Student: The binder covers a mostly helical surface of holo-[acyl-carrier-protein] synthase from Bacillales, where hydrophobic side chains lie among lysines and arginines.

The target sequence is: MIVGIGIDLVEMQRIKEMIEKQPKFLDRILTENEMTVFHSLSKKRQVEFLAGRFAAKEACSKAFGTGIGKEISFQDIEILNDEKGKPILKVDFPYIAHISITHTEHYAAAQVVFEEIR

The starting minibinder, 69 residues long, is: GPTEEEEAENDRNLDEVFELIDEYVARLDLSIDEKAQKKADMMFSLANLHADGVSFAETLERVKAIAAQ

Predicted complex (target, then binder):
């Protein structure tokens, strides 16, 4: 049974400006493991990665708040790709998380669904 | 560049900024979706202030003023 759903959309330009001008904010959005991946990417892919992760963590927070009624911070959420490149959302929470992330030139979007463990 | 002590103070100030944003937004009469958007907008706006030469200490004082409303 689905217990929560969230979607978010973020402007790529806002993310690009943050990376260029305020890198300390990145440490509040990305976990250490995500930051390691971020630093391994080209500048173009860094914008895509951070935008996707920001949108995903916002979507996760919305799904968490509307479904579960608890606040969750960016550092409580970790999204890393598996060996096939699929993003896997990890949060210390006893539900199954499903996630999809996409972007255009101008926006990144993400959707998160939580369902009960059977 | 900044000293280790200046970096540590900047980090403490920024942590407090994020905590205050969370606390301020939490008490607004907004939906969960509107709160998430408000937090994001505040975060991006404050990042732009630092890029324009506003220190993290000044940023913290501005957030405290907003939170006191």
């Amino acid at each position: 049974m689905i217990v929560g759903i969230g979607i978010d959309l973020v402007e790529m330009q806002r993310i690009k400006e943050m990376i260029e001008k305020q890198p300390k904010f990145l440490d509040r959005i990305l976990t250490e493991n995500e930051m390691t991946v971020f630093h391994s990417l080209s500048k173009k892919r860094q914008v895509e990665f951070l935008a996707g992760r920001f949108a995903a963590k916002e979507a996760c927070s919305k799904a968490f708040g509307t479904g579960i009624g608890k606040e969750i911070s960016f550092q409580d959420i970790e999204i890393l790709n598996d060996e096939k490149g699929k993003p896997i959302l990890k949060v210390d929470f006893p539900y199954i998380a499903h996630i999809s992330i996409t972007h255009t030139e101008h926006y990144a979007a993400a959707q998160v669904v939580f369902e009960e463990i059977r | 560049g900044p000293t280790e002590e200046e970096e540590a103070e900047n980090d403490r100030n920024l942590d407090e900024v994020f905590e205050l944003i969370d606390e301020y937004v939490a008490r607004l009469d907004l939906s969960i979706d509107e709160k998430a958007q408000k937090k994001a907008d505040m975060m991006f706006s404050l990042a732009n202030l630092h890029a324009d030469g506003v220190s993290f200490a000044e940023t913290l004082e501005r957030v405290k003023a907003i939170a006191a409303q």

How should I read the results for its variants?

Tutor: Every structure and binding outcome here is computed, and none is measured. Each variant mutates the best design so far.

Student: What does Ala26→Arg do in the binder's first helix?

Tutor: Computed binding is about the same, so alanine stays. Neither side chain makes a lasting contact with the target.

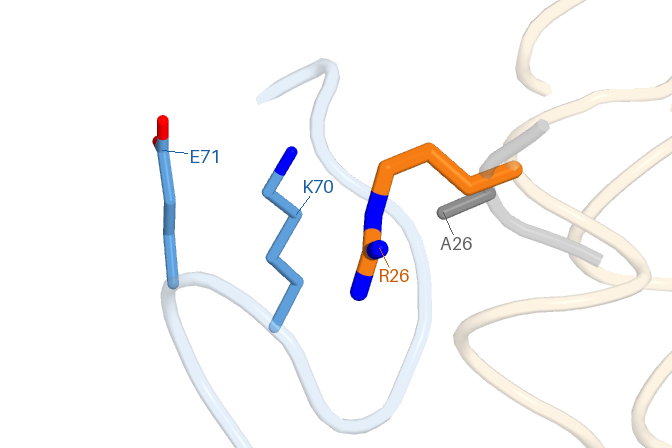
Ala26→Arg near target Lys70 and Glu71, with the old side chain gray, the new one orange and target residues blue. Dashes in these pictures mark polar contacts in a single prediction; only those that persist from model to model count as bonds in the text.

Student: And Ile32→Val, in the second helix?

Tutor: It is predicted to bind about as well, and isoleucine stays. Both rest against target Gly65 and Thr66; valine also meets Lys62, without evident benefit.

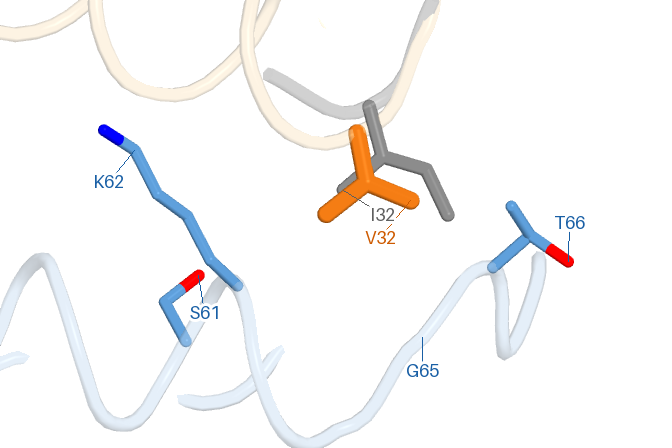
Ile32→Val with target Ser61, Lys62, Gly65 and Thr66.

Student: What about Ala51→Gly, farther along that helix?

Tutor: It is predicted to stabilize the complex and is carried forward. Alanine packs against target Lys21, which glycine only grazes. Elsewhere, binder Lys39 gains a hydrogen bond to the backbone of target Ile68, and binder Met43 trades target Met18 and Phe25 for Phe74. Removing the methyl may let the helix settle differently.

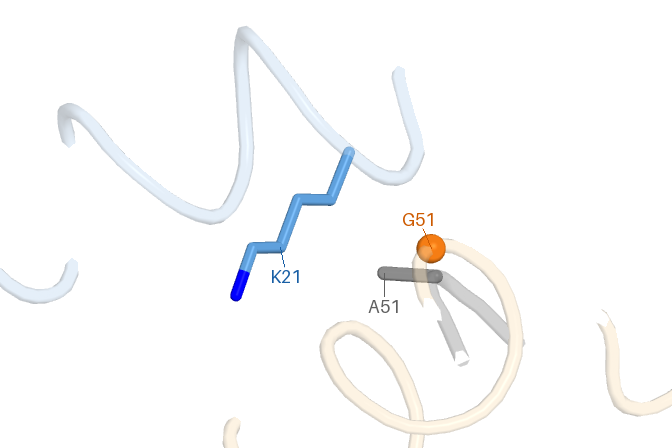
Ala51→Gly beside target Lys21.

Student: How does Leu14→Tyr fare in the first helix?

Tutor: Computed binding drops sharply. Leucine nestles against target Lys24, Phe25 and Arg28, whereas the tyrosine variant cannot be placed reliably. Its larger, hydroxyl-bearing ring probably fits that space poorly.

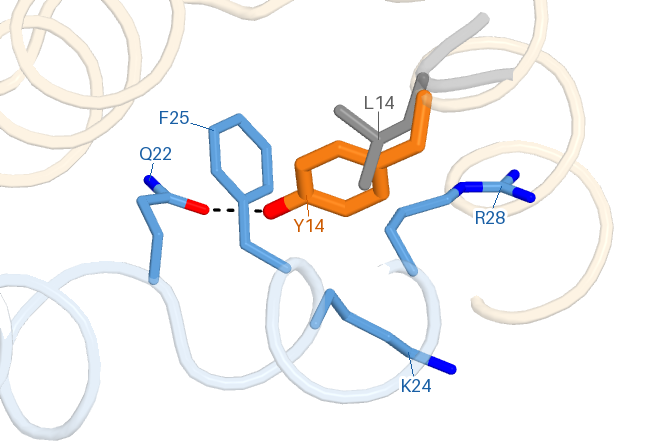
Leu14→Tyr with target Gln22, Lys24, Phe25 and Arg28.

Student: And Asn48→Val, in the second helix?

Tutor: This variant is predicted to bind worse. Asparagine hydrogen-bonds to target Lys21, which valine's nonpolar side chain cannot do. The salt bridge from binder Asp11 to target Arg28 also disappears.

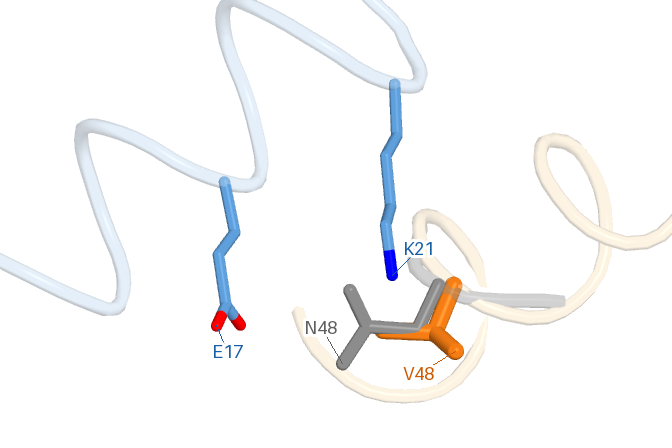
Asn48→Val with target Glu17 and Lys21.

Student: What happens with Asp15→Val, in the first helix?

Tutor: It is predicted to destabilize the complex greatly. Aspartate forms a salt bridge with target Arg28; with valine, the binder's placement becomes uncertain, plausibly because that charge pairing is gone.

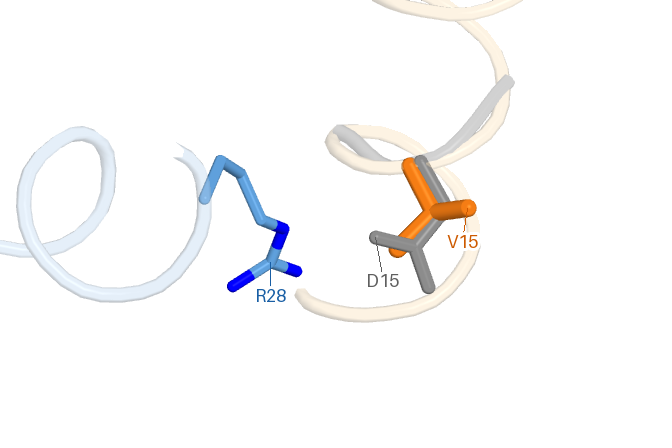
Asp15→Val laid onto the earlier design's pose, beside target Arg28.

Student: Suppose Ala36→His and Ala40→His come together in the second helix?

Tutor: Computed binding goes down. Ala36 skims target Glu58 and Lys62, and Ala40 sits against target Phe54. With the histidines, no dependable arrangement emerges. Crowding is possible, but neither mutation can be blamed alone.

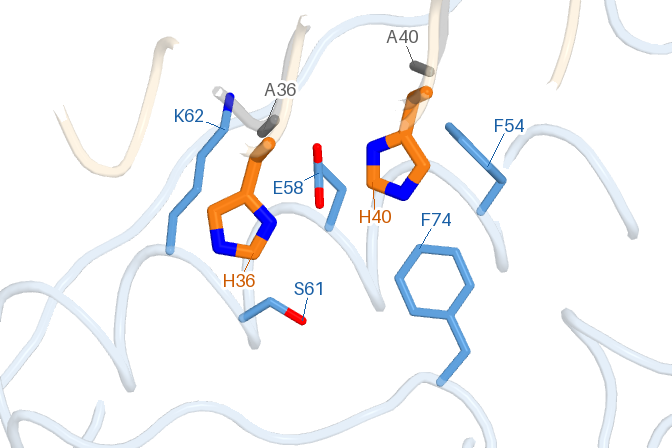
Ala36→His and Ala40→His with target Phe54, Glu58, Ser61, Lys62 and Phe74.

Student: What about Glu7→Lys, early in the first helix?

Tutor: It is predicted to bind far worse. Glutamate makes a salt bridge with target Lys24, and the variant has no well-defined position. Reversing the charge likely turns attraction into repulsion.

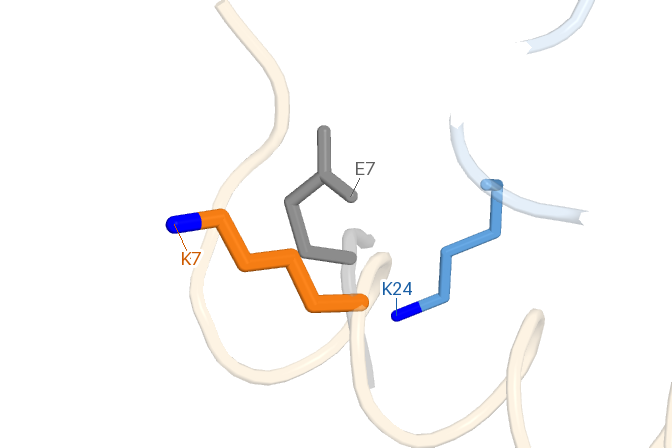
Glu7→Lys beside target Lys24.

Student: And an uncharged residue there, Glu7→Met?

Tutor: Computed binding again falls steeply, with no trustworthy placement. Methionine neither repels target Lys24 nor replaces the salt bridge, so losing the acid may explain both results.

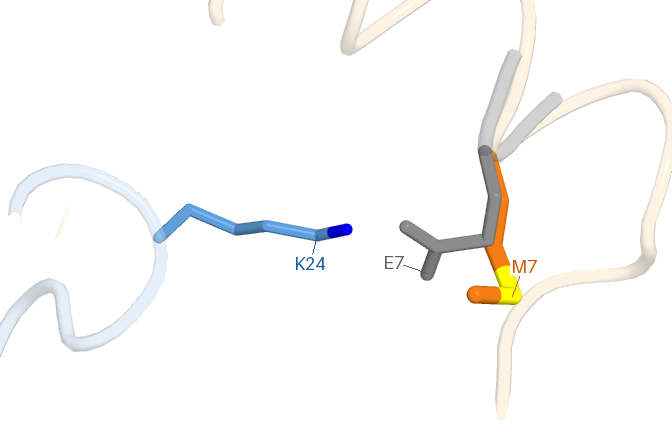
Glu7→Met beside target Lys24.

Student: How does Ala47→Met do in the second helix?

Tutor: It is predicted to destabilize the complex. Methionine keeps alanine's contacts with target Gln22 and Phe25, adding Met18 and a backbone hydrogen bond with Gln22. However, binder Lys39, Met43 and Phe56 lose contacts, suggesting that the bulk disturbs the fit elsewhere.

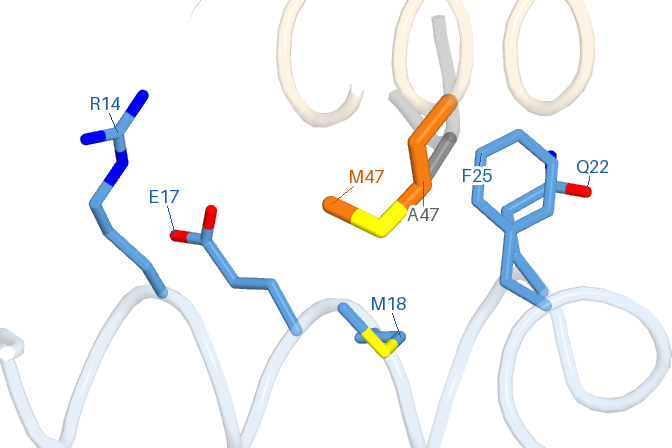
Ala47→Met with target Met18, Gln22 and Phe25.

Student: What of Phe44→Trp, a turn earlier?

Tutor: Predicted binding is much worse. Phenylalanine sits in a largely hydrophobic pocket formed by target Val10, Arg14, Ile15, Met18 and Phe54. Tryptophan leaves the binding geometry unresolved, perhaps because its double ring is too large.

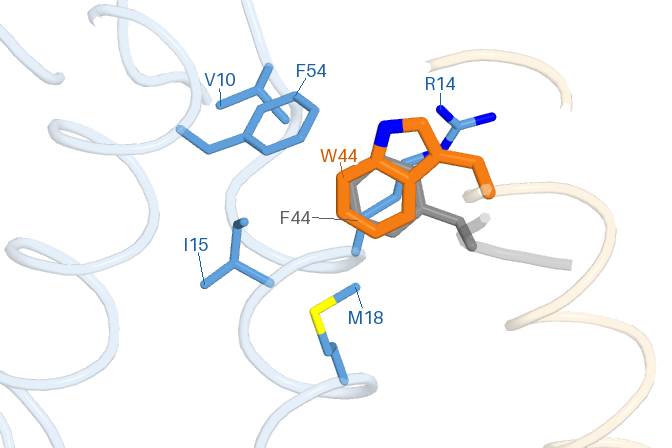
Phe44→Trp with target Val10, Arg14, Ile15, Met18 and Phe54.

Student: And Ala40→Trp, another turn back?

Tutor: Computed binding is essentially unchanged, so alanine stays. Tryptophan reaches beyond target Phe54 to Val10, Arg14, Ile15 and Met18, while binder Phe44 loses touch with Val10. The rings may compete for one pocket, cancelling any gain.

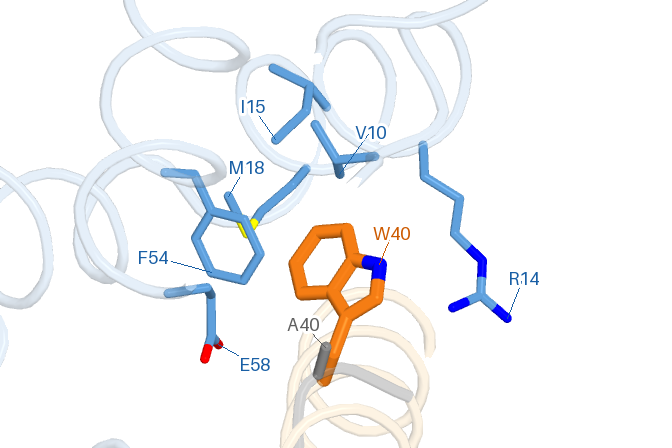
Ala40→Trp with target Val10, Arg14, Ile15, Met18 and Phe54.

Student: What does Ala36→Val do in the same helix?

Tutor: Computed binding goes up, making this the best design so far. Valine packs against target Glu58 and Lys62, which alanine hardly reaches. It probably fills space beside their hydrocarbon stems, outweighing the loss of binder Lys39's hydrogen bond.

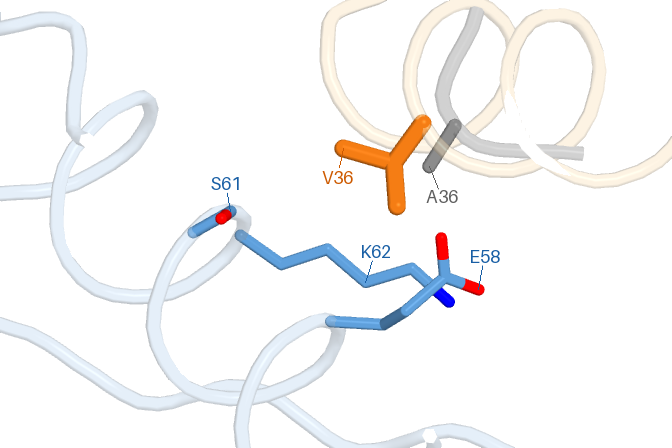
Ala36→Val with target Glu58, Ser61 and Lys62.

Student: How about Phe44→Asp?

Tutor: It is predicted to destabilize the complex severely. The ring that fills the target's pocket is gone, and the binder cannot be positioned with confidence. A short, charged side chain is presumably costly to bury there.

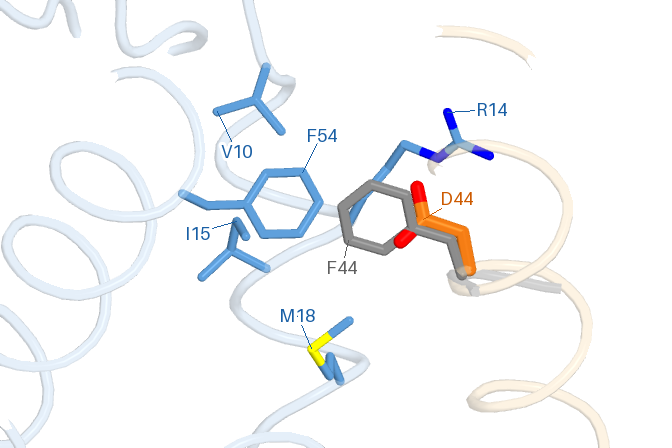
Phe44→Asp laid onto the earlier design's pose, with target Val10, Arg14, Ile15, Met18 and Phe54.

Student: And Ala40→Gly with His50→Gly, both in the second helix?

Tutor: This variant is predicted to bind better, and both mutations are kept. Packing loosens between position 40 and target Phe54, and between position 50 and target Gln22. Meanwhile, binder Gln37 and Asn48 settle against target Lys62 and Lys21, respectively. The helix may sit more snugly, though neither glycine can be credited separately.

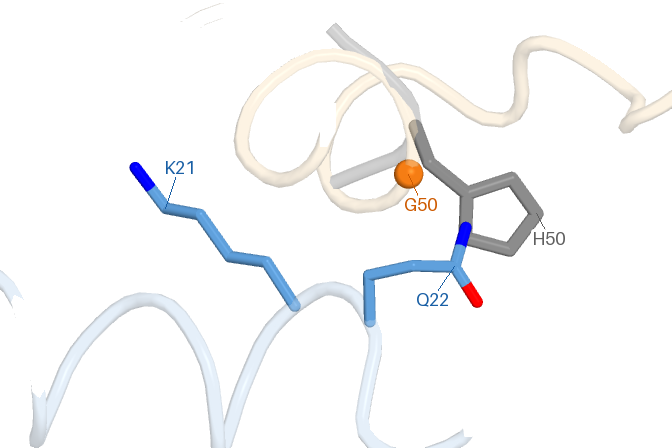
His50→Gly with target Lys21 and Gln22.

Student: Back in the first helix, what about Leu14→Ser?

Tutor: Computed binding plunges. Serine only brushes target Lys24, Phe25 and Arg28, where leucine packs. Binder Asp11 also loses its bonds to Arg28 and lies near the similarly charged target Asp27. Together with tyrosine, this suggests a need for a medium-sized hydrophobic residue.

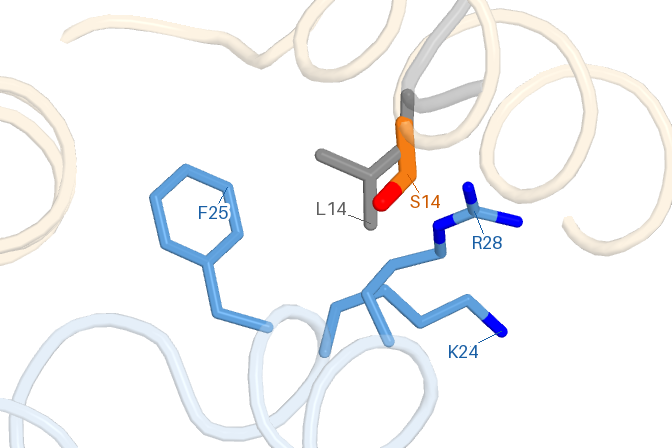
Leu14→Ser with target Lys24, Phe25 and Arg28.

Student: What if Phe18→Val in the first helix accompanies Asp41→Tyr in the second?

Tutor: The variant is predicted to bind far worse. Valine gives up phenylalanine's packing against target Phe25 and scarcely reaches Arg28, while tyrosine replaces a salt bridge to target Arg14 with simple packing. Either loss, or both, could be responsible.

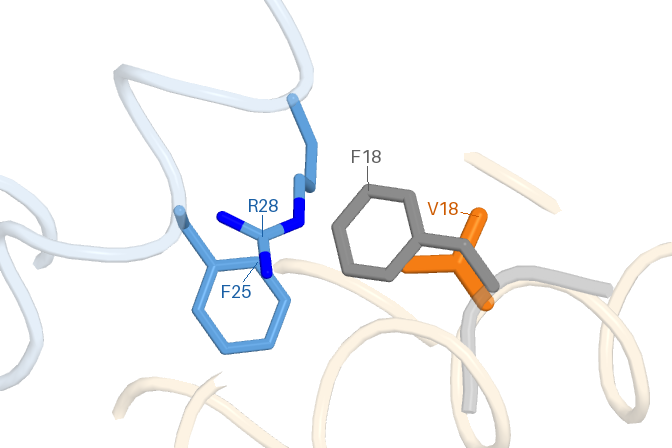
Phe18→Val with target Phe25 and Arg28.

Student: And Phe44→Met?

Tutor: Computed binding goes far down. The binder adopts a different pose, with methionine against target Glu17 and Met18 and away from the rest of phenylalanine's pocket. Hydrophobicity alone seems insufficient without the ring's shape.

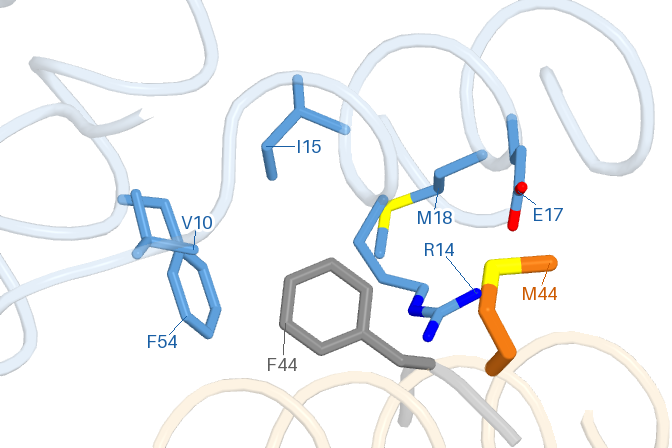
Phe44→Met with target Val10, Arg14, Ile15, Glu17, Met18 and Phe54.

Student: What about its neighbour, Met43→Ile?

Tutor: It is predicted to stabilize the complex and is kept. Methionine touches target Ile29, Phe54 and Phe74; isoleucine lies against Phe25 and Phe74, and binder Lys39 now meets Phe74 too. A less flexible, branched side chain may suit this aromatic patch.

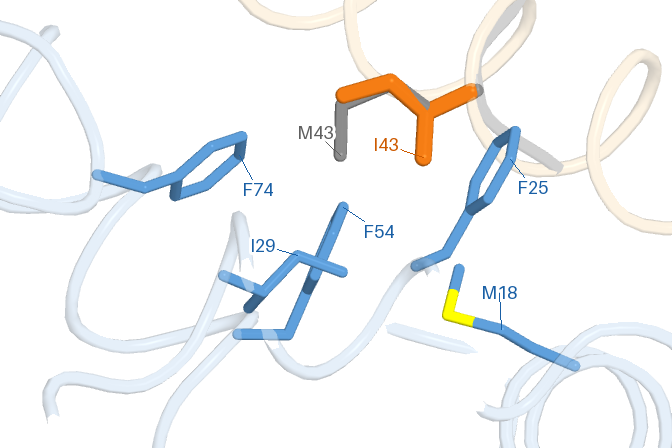
Met43→Ile with target Phe25, Ile29, Phe54 and Phe74.

Student: Which design is best overall?

Tutor: The one combining Ala36→Val, Ala40→Gly, Met43→Ile, His50→Gly and Ala51→Gly. It is predicted to bind far better than the start, with a confidently modelled interface.

Its sequence is: GPTEEEEAENDRNLDEVFELIDEYVARLDLSIDEKVQKKGDMIFSLANLGGDGVSFAETLERVKAIAAQ

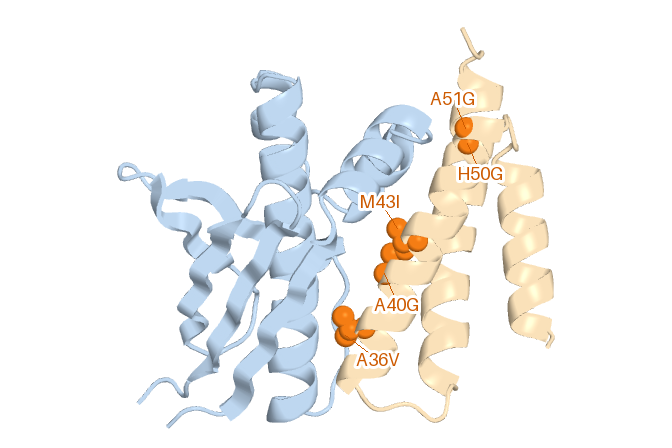
The whole final complex, with the target pale blue, the binder pale orange and side chains that differ from the start as orange spheres.

Student: So what does this target want from a binder?

Tutor: On the binder's first helix, the predictions favor acids at positions 7, 11 and 15, facing target Lys24 and Arg28, with Leu14 and Phe18 covering target Phe25. On the second, they favor Phe44 in the hydrophobic pocket, Asp41 paired with target Arg14, a polar Asn48, and branched hydrophobic residues at 36 and 43. Glycine is favored at 51, and at 40 and 50 as a pair.

They argue against removing the charge from Glu7 or Asp15, changing the size or shape of Leu14 or Phe44, and adding bulk at 47. Extra contacts from a larger side chain need not improve computed binding when its neighbours lose theirs.